The target, an archaeal SufE family protein: MALSYLKEMQEALIGLEPREMLGELIEIGKGLSQLPEELCSDDNRVSGCVSEVHIIAHLDRHGNIIYEGRADSLIVRGYLAILITALSGMKPQEIVQHAEKEVMRFTSETNITVSMIQSRANAFSNVFKKMIKLAGAL

The starting binder, a 117-residue nanobody: DVQLVESGGGVVQPGGSLRLSCVASGYPFSKILFGWYRQAPGKEREKVAHISRLGTTYYADSAKGRFTISRDESKNTVYLQMNSLRPEDTAAYYCRAMVLSLQKIYWGQGTLVTVSS

Predicted starting complex, target first:
Amino acid sequence: MALSYLKEMQEALIGLEPREMLGELIEIGKGLSQLPEELCSDDNRVSGCVSEVHIIAHLDRHGNIIYEGRADSLIVRGYLAILITALSGMKPQEIVQHAEKEVMRFTSETNITVSMIQSRANAFSNVFKKMIKLAGAL
Amino acid sequence: DVQLVESGGGVVQPGGSLRLSCVASGYPFSKILFGWYRQAPGKEREKVAHISRLGTTYYADSAKGRFTISRDESKNTVYLQMNSLRPEDTAAYYCRAMVLSLQKIYWGQGTLVTVSS
Repeated sequence: MALSYLKEMQEALIGLEPREMLGELIEIGKGLSQLPEELCSDDNRVSGCVSEVHIIAHLDRHGNIIYEGRADSLIVRGYLAILITALSGMKPQEIVQHAEKEVMRFTSETNITVSMIQSRANAFSNVFKKMIKLAGAL
Repeated sequence: DVQLVESGGGVVQPGGSLRLSCVASGYPFSKILFGWYRQAPGKEREKVAHISRLGTTYYADSAKGRFTISRDESKNTVYLQMNSLRPEDTAAYYCRAMVLSLQKIYWGQGTLVTVSS
């Protein structure tokens, strides 16, 4: 599940120049169905630098994780949207045990963080860390 | 949904040229990223080239220097110009569209290219 989506996204983003990568992340971010503001709280805010991000996770009736989130920055929202799509539908244990390897491969192969200012790179890392932590608590 | 119709395949001698076409409909053309893939009998499908919304191109090593991907906004068409064809290029060629804002991928039906004497 997650492997095929990240591979497809990797193939679409590989070879893009930095400015174009930012543009594609913005387009992806525009498509995220965002967590309603009334459900955003300090408890579900991603800690770390800079932009405001909120993420929640729950299990569906089959024990698969469902992520929902909101992000103020369209670029960070694009990255969040990719991870939500990639990781939702997995078992929490699979995420805790295996997701880092696959997300790191995606990041390396696309050079998605190479074009980013440090605060965005930190936000990407903290979004992923929050998603792992949420999976571990389920 | 994006619909993709490929054409331009055929039989050609080694050293010859072909131009493949892929007409896209069902979504604004300017918002679609395109690729060409191929699958030879008994082999896995492989990327040949892709082109971004802004025209940035990427080529597999097997295609560099011989193939050119391009897009024509006025005709809603993506092309693969294939020059200096070799028997190893014999395959079904597929157009692939990706709409990143929808996070969806679409495939055409394929067009056959045969390179033989």

The site was largely helical, combining the target's acidic Glu8, Glu11, Glu20, Glu24 and Glu27 with its nonpolar Met9, Ala12, Ile14 and Ile28. The nanobody's CDR2 loop lay against target Glu11, Ile14, Glu20 and Glu24, its CDR3 loop covered the region around target Tyr5, Met9 and Ile28, and its framework also reached target Glu11. Residues are numbered sequentially along each chain, not by an antibody scheme.

All structures and outcomes were computed rather than measured, with each mutation's effect inferred from a predicted interface. Each mutant was made from, and compared with, the best design so far, called the working design.

## Mutant 1: p.Arg53Lys

In CDR2, Arg53 formed a salt bridge with target Glu24. Replacing it with lysine left predicted binding about the same, and the mutation was not kept. Lys53 made the same bridge, suggesting that either positive side chain could serve. Elsewhere, binder Gln103 gained contact with target Ile28, while binder Arg96 lost its bridge to target Glu11.

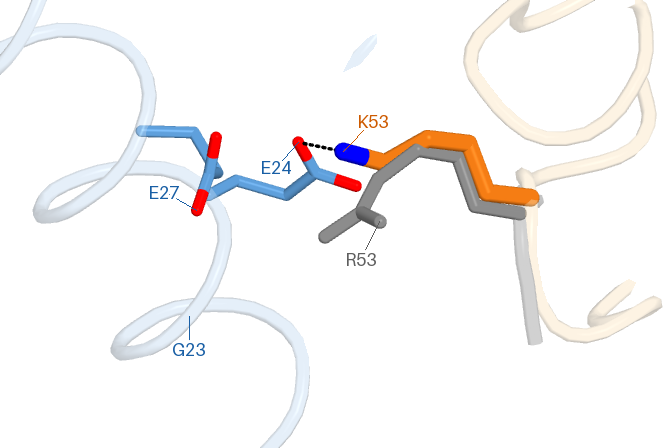
The p.Arg53Lys site, with the old side chain gray, the new one orange, and target Gly23, Glu24 and Glu27 blue. Throughout, dashed lines are the polar contacts of just the one model drawn; some don't hold up in repeat predictions, and the text doesn't count them.

## Mutant 2: p.Leu54Tyr

The next CDR2 residue, Leu54, rested against target Glu20. With tyrosine, the modelled interaction was essentially unchanged, so leucine stayed. The ring met the same glutamate, while binder Ser52 lost its hydrogen bond to that residue. The extra bulk apparently found nothing new to engage.

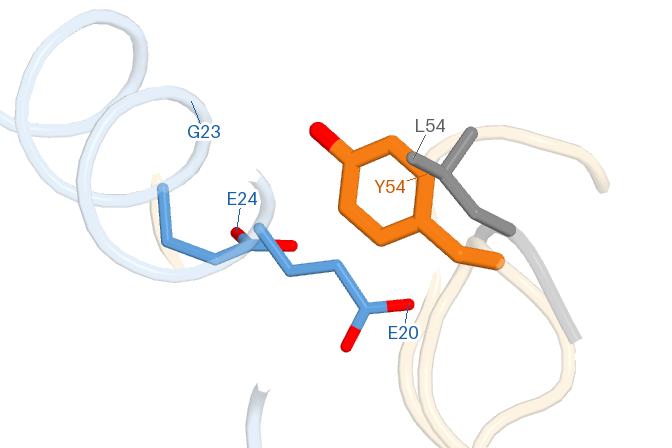
The p.Leu54Tyr mutation beside target Glu20, Gly23 and Glu24.

## Mutant 3: p.Ser101Arg

Ser101 in CDR3 only grazed target Glu27, Ile28 and Gly31. Arginine was predicted to improve binding, and this mutant became the working design. Arg101 lay against target Lys30, and binder Gln103 gained contact with target Ile28. The longer side chain probably reached surface that serine could not, and its charge may have suited nearby target Glu27 despite the neighbouring lysine.

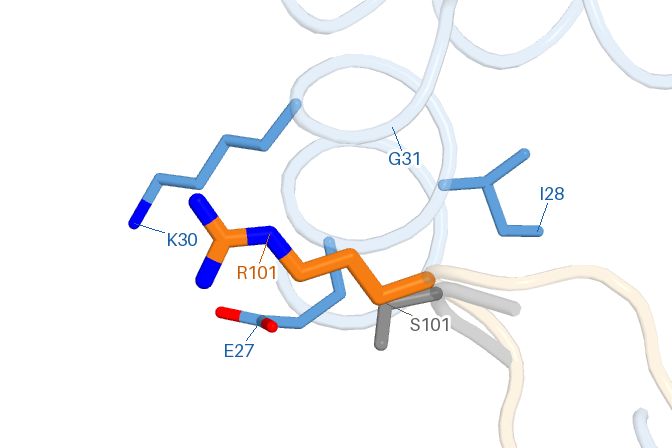
The p.Ser101Arg mutation with target Glu27, Ile28, Lys30 and Gly31.

## Mutant 4: p.Tyr58Asp

Tyr58 in CDR2 leaned on Ile14 in a target loop. The modelled interaction became stronger with aspartate, which was carried forward alongside Arg101. Asp58 still touched target Ile14. Binder His50 lost a hydrogen bond to that residue's backbone but gained packing against target Glu11, and binder Met98 reached target Glu8. The interface may have settled differently, although these contacts did not clearly explain the gain.

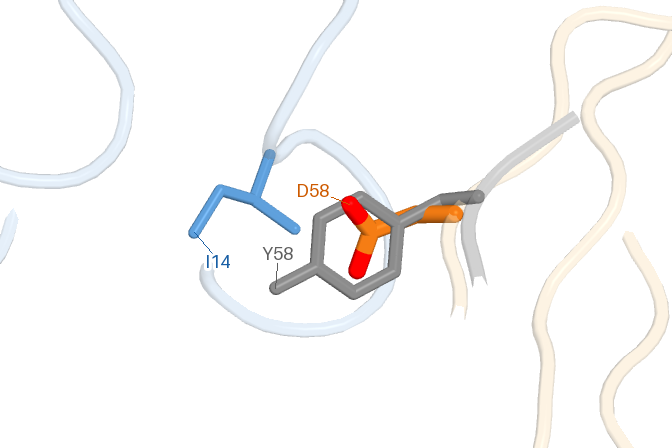
The p.Tyr58Asp mutation next to target Ile14.

## Mutant 5: p.Arg53Glu

Binder Arg53 now touched target Glu27 as well as pairing with target Glu24. Reversing its charge was predicted to impair binding severely, and arginine was retained. Glu53 placed a negative charge beside target Glu24, and binder Thr56 and Asp58 lost their respective contacts with target Leu16 and Ile14. Since lysine had been tolerated, the likely cause was the exchange of attraction for repulsion.

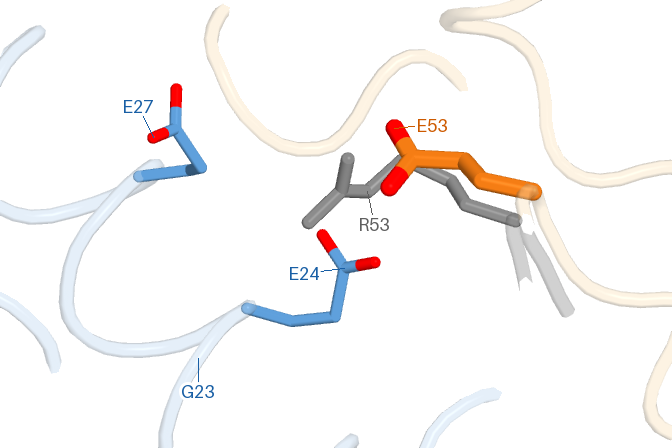
The p.Arg53Glu mutation facing target Gly23, Glu24 and Glu27.

## Mutant 6: p.Leu54Arg

Binder Leu54 still lay against target Glu20. Arginine made no appreciable difference to predicted binding and was not adopted. It touched the glutamate without forming a salt bridge, a reminder that opposite charges placed near each other need not pair.

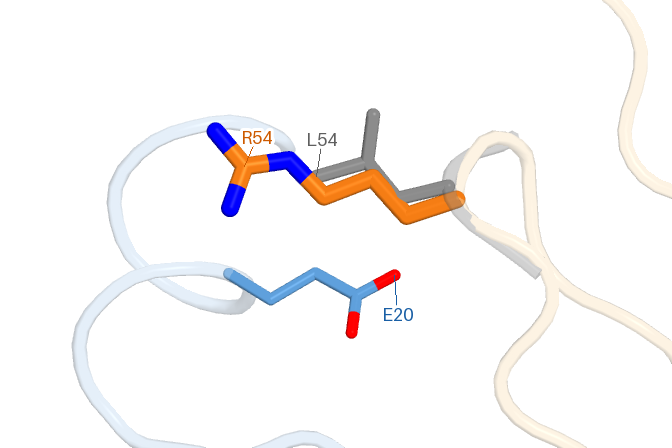
The p.Leu54Arg mutation beside target Glu20.

## Mutant 7: p.Gln103Leu

Gln103 in CDR3 hydrogen-bonded to target Tyr5, Thr85 and the backbone of Ala81, while nestling against target Tyr5, Ile28 and Thr85. Leucine weakened the modelled interaction, so glutamine stayed. Leu103 touched all these residues, but its side chain could form no hydrogen bonds. Nonpolar packing apparently could not replace an amide matched to the target's hydroxyl and backbone groups.

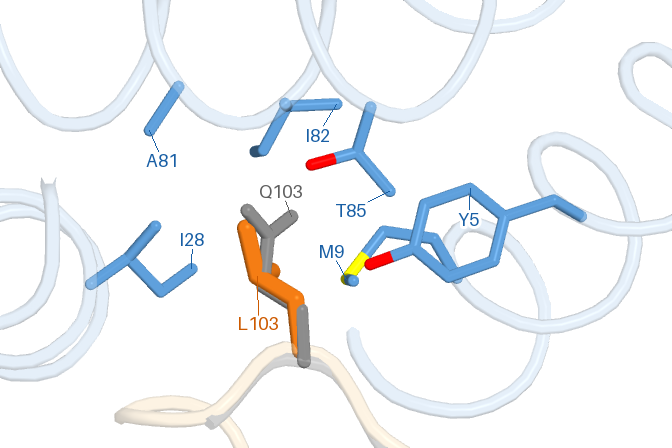
The p.Gln103Leu mutation among target Tyr5, Met9, Ile28, Ala81, Ile82 and Thr85.

## Mutant 8: p.Arg101Asn

In the working design, binder Arg101 now formed a salt bridge with target Glu27 and lay along target Lys30 and Gly31, close to the lysine's like charge. Predicted binding weakened with asparagine, and the mutation was discarded. Asn101 merely brushed target Glu27, Ile28 and Gly31, as serine had. Both short, neutral residues probably lacked the reach and charge to engage this part of the helix.

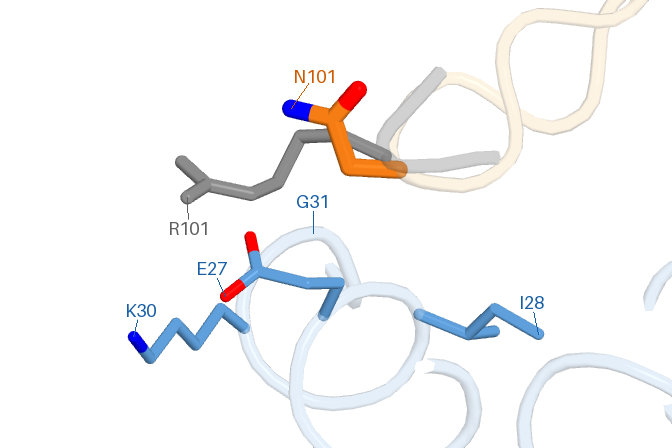
The p.Arg101Asn mutation with target Glu27, Ile28, Lys30 and Gly31.

## Mutant 9: p.Thr56Asn

Thr56 in CDR2 touched target Leu16 and hydrogen-bonded to target Glu20. The modelled interaction became much weaker with asparagine, and threonine was kept. Asn56 preserved the hydrogen bond but lost the leucine contact, while binder Arg53 and Asp58 lost contact with target Glu27 and Ile14, respectively. Threonine's methyl-bearing branch may have helped seat CDR2 against the target loop in this design.

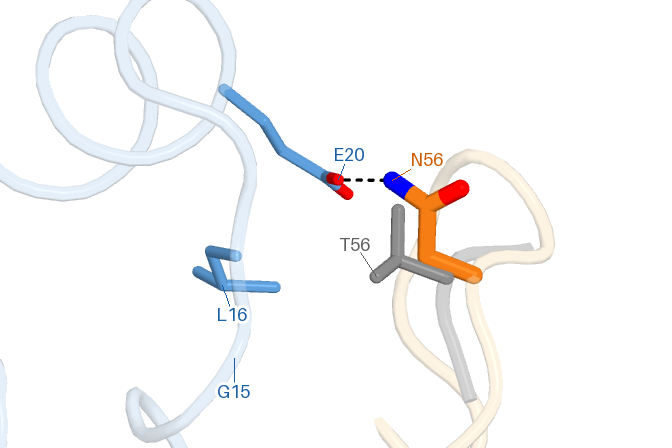
The p.Thr56Asn mutation near target Gly15, Leu16 and Glu20.

## Mutant 10: p.Ile105Phe

Ile105 in CDR3 rested on target Glu8. Phenylalanine was predicted to improve binding and joined Asp58 and Arg101 in the working design. Its ring covered target Met9 as well as Glu8, while binder Gln103 gained packing against target Met9, and binder Arg101 against target Glu27. Fuller CDR3 packing seemed to outweigh losses in CDR2, where Arg53, Thr56 and Asp58 gave up their respective contacts with target Glu27, Leu16 and Ile14.

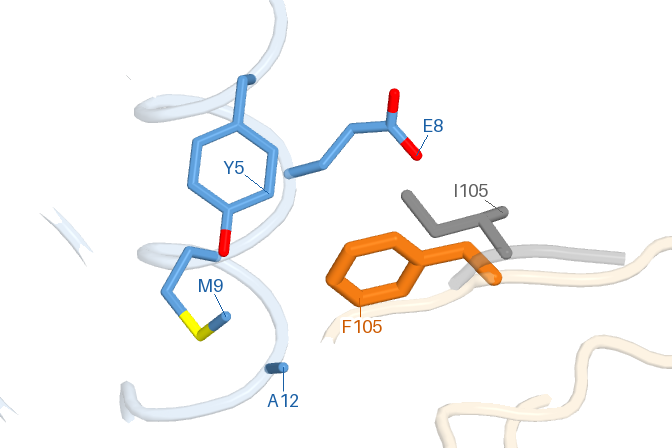
The p.Ile105Phe mutation alongside target Tyr5, Glu8, Met9 and Ala12.

## Mutant 11: p.Leu100Val

Leu100 in CDR3 sat among target Met9, Glu24 and Ile28. Shortening it to valine weakened the modelled interaction, so leucine remained. Val100 kept only the contact with target Ile28, and was probably too short to fill the space between the helices.

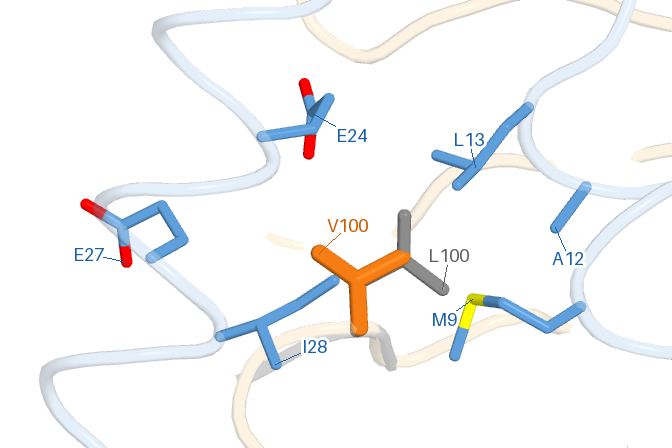
The p.Leu100Val mutation among target Met9, Ala12, Leu13, Glu24, Glu27 and Ile28.

## Mutant 12: p.Leu54Arg

Binder Leu54, still touching target Glu20, was again replaced by arginine, now with Phe105 present. Predicted binding held about level, and the working design stood. Once more Arg54 met the glutamate without a salt bridge, suggesting that this contact depended little on side-chain chemistry.

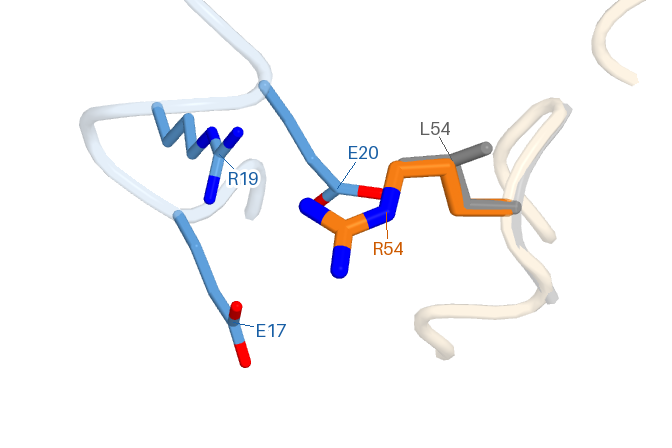
The p.Leu54Arg mutation near target Glu17, Arg19 and Glu20.

## Mutant 13: p.Gly55Ser

Gly55 in CDR2 had no consistent contact with the target. Serine left the modelled interaction much as it was and was not carried forward. It found no lasting partner either, presumably because it lay too far from the target surface.

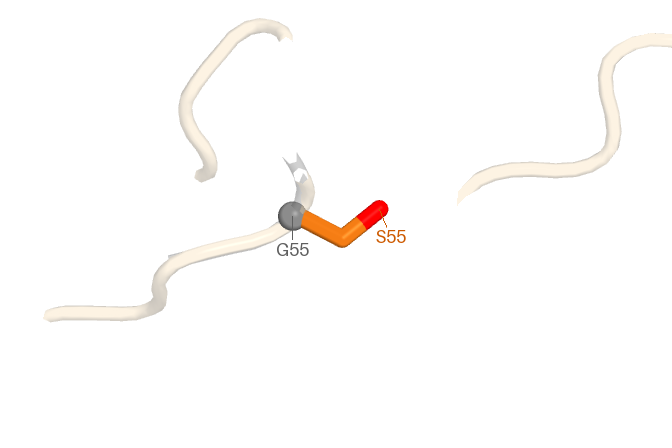
The p.Gly55Ser mutation, with no target residue close enough to be drawn.

## Mutant 14: p.Thr56His

By this stage, binder Thr56 made only its hydrogen bond to target Glu20. Histidine was predicted neither to improve nor to impair binding appreciably, so threonine stayed. His56 kept the bond and added packing against the same glutamate. Another polar side chain could apparently do threonine's remaining job.

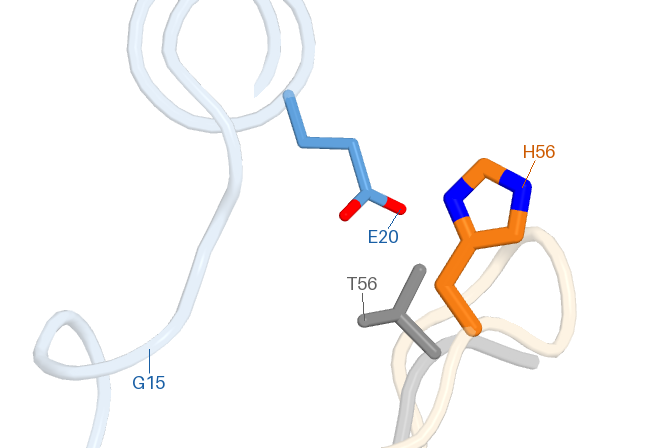
The p.Thr56His mutation beside target Gly15 and Glu20.

## Mutant 15: p.Thr56Asn

Asparagine again replaced binder Thr56, hydrogen-bonded to target Glu20, this time in the design containing Phe105. The modelled interaction scarcely changed, and the mutation was not kept. Asn56 both bonded to and rested against the glutamate. Binder Arg53 regained contact with target Glu27, while binder His50 lost its hydrogen bond to the backbone of target Glu11. The contrast with mutant 9 may have arisen because the contacts with target Leu16 and Ile14 were already gone, leaving less to disrupt.

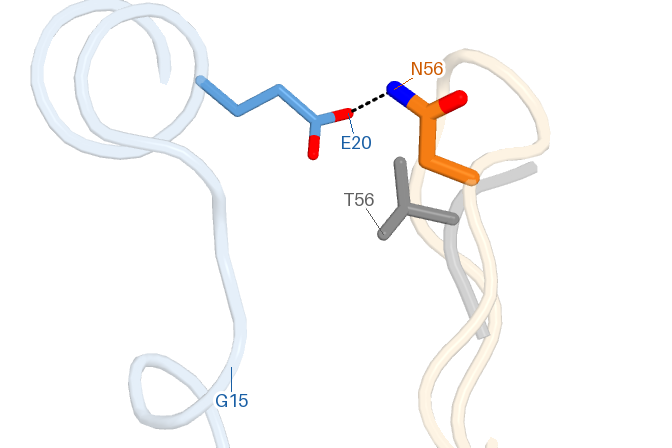
The p.Thr56Asn mutation beside target Gly15 and Glu20.

The best design overall carried p.Tyr58Asp/p.Ser101Arg/p.Ile105Phe: DVQLVESGGGVVQPGGSLRLSCVASGYPFSKILFGWYRQAPGKEREKVAHISRLGTTDYADSAKGRFTISRDESKNTVYLQMNSLRPEDTAAYYCRAMVLRLQKFYWGQGTLVTVSS

Its interface was modelled with confidence, and its predicted binding was far stronger than that of the starting nanobody.

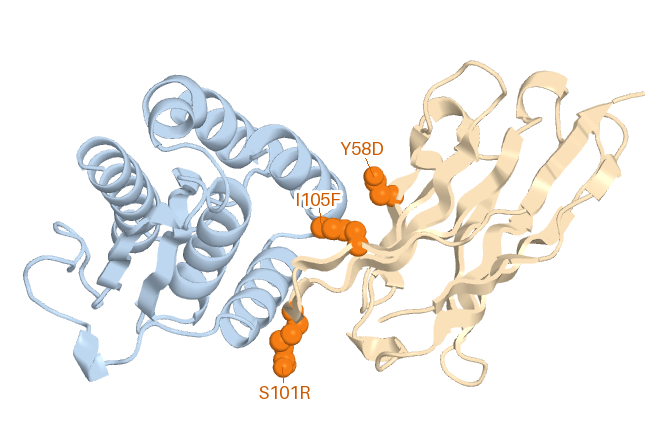
The whole final complex, with the target pale blue, the binder pale orange, and binder Asp58, Arg101 and Phe105 side chains as orange spheres.

Against this target, the predictions favored a CDR3 that filled the helical surface: leucine at 100 reaching target Met9 and Ile28, a long positive side chain at 101 beside target Glu27, a hydrogen-bonding glutamine at 103 among target Tyr5, Ala81 and Thr85, and an aromatic ring at 105 over target Glu8 and Met9. In CDR2 they favored a positive charge at 53 for target Glu24, a hydrogen-bond donor at 56 for target Glu20, most safely threonine, and, for unclear reasons, aspartate over tyrosine at 58. Binder Tyr37, His50 and Arg96 held target Glu11 but were never varied, while the changes at binder positions 54 and 55 made little difference. The predictions argued against a negative charge at 53, shorter side chains at 100 or 101, a nonpolar replacement at 103, and asparagine at 56 where threonine still touched target Leu16.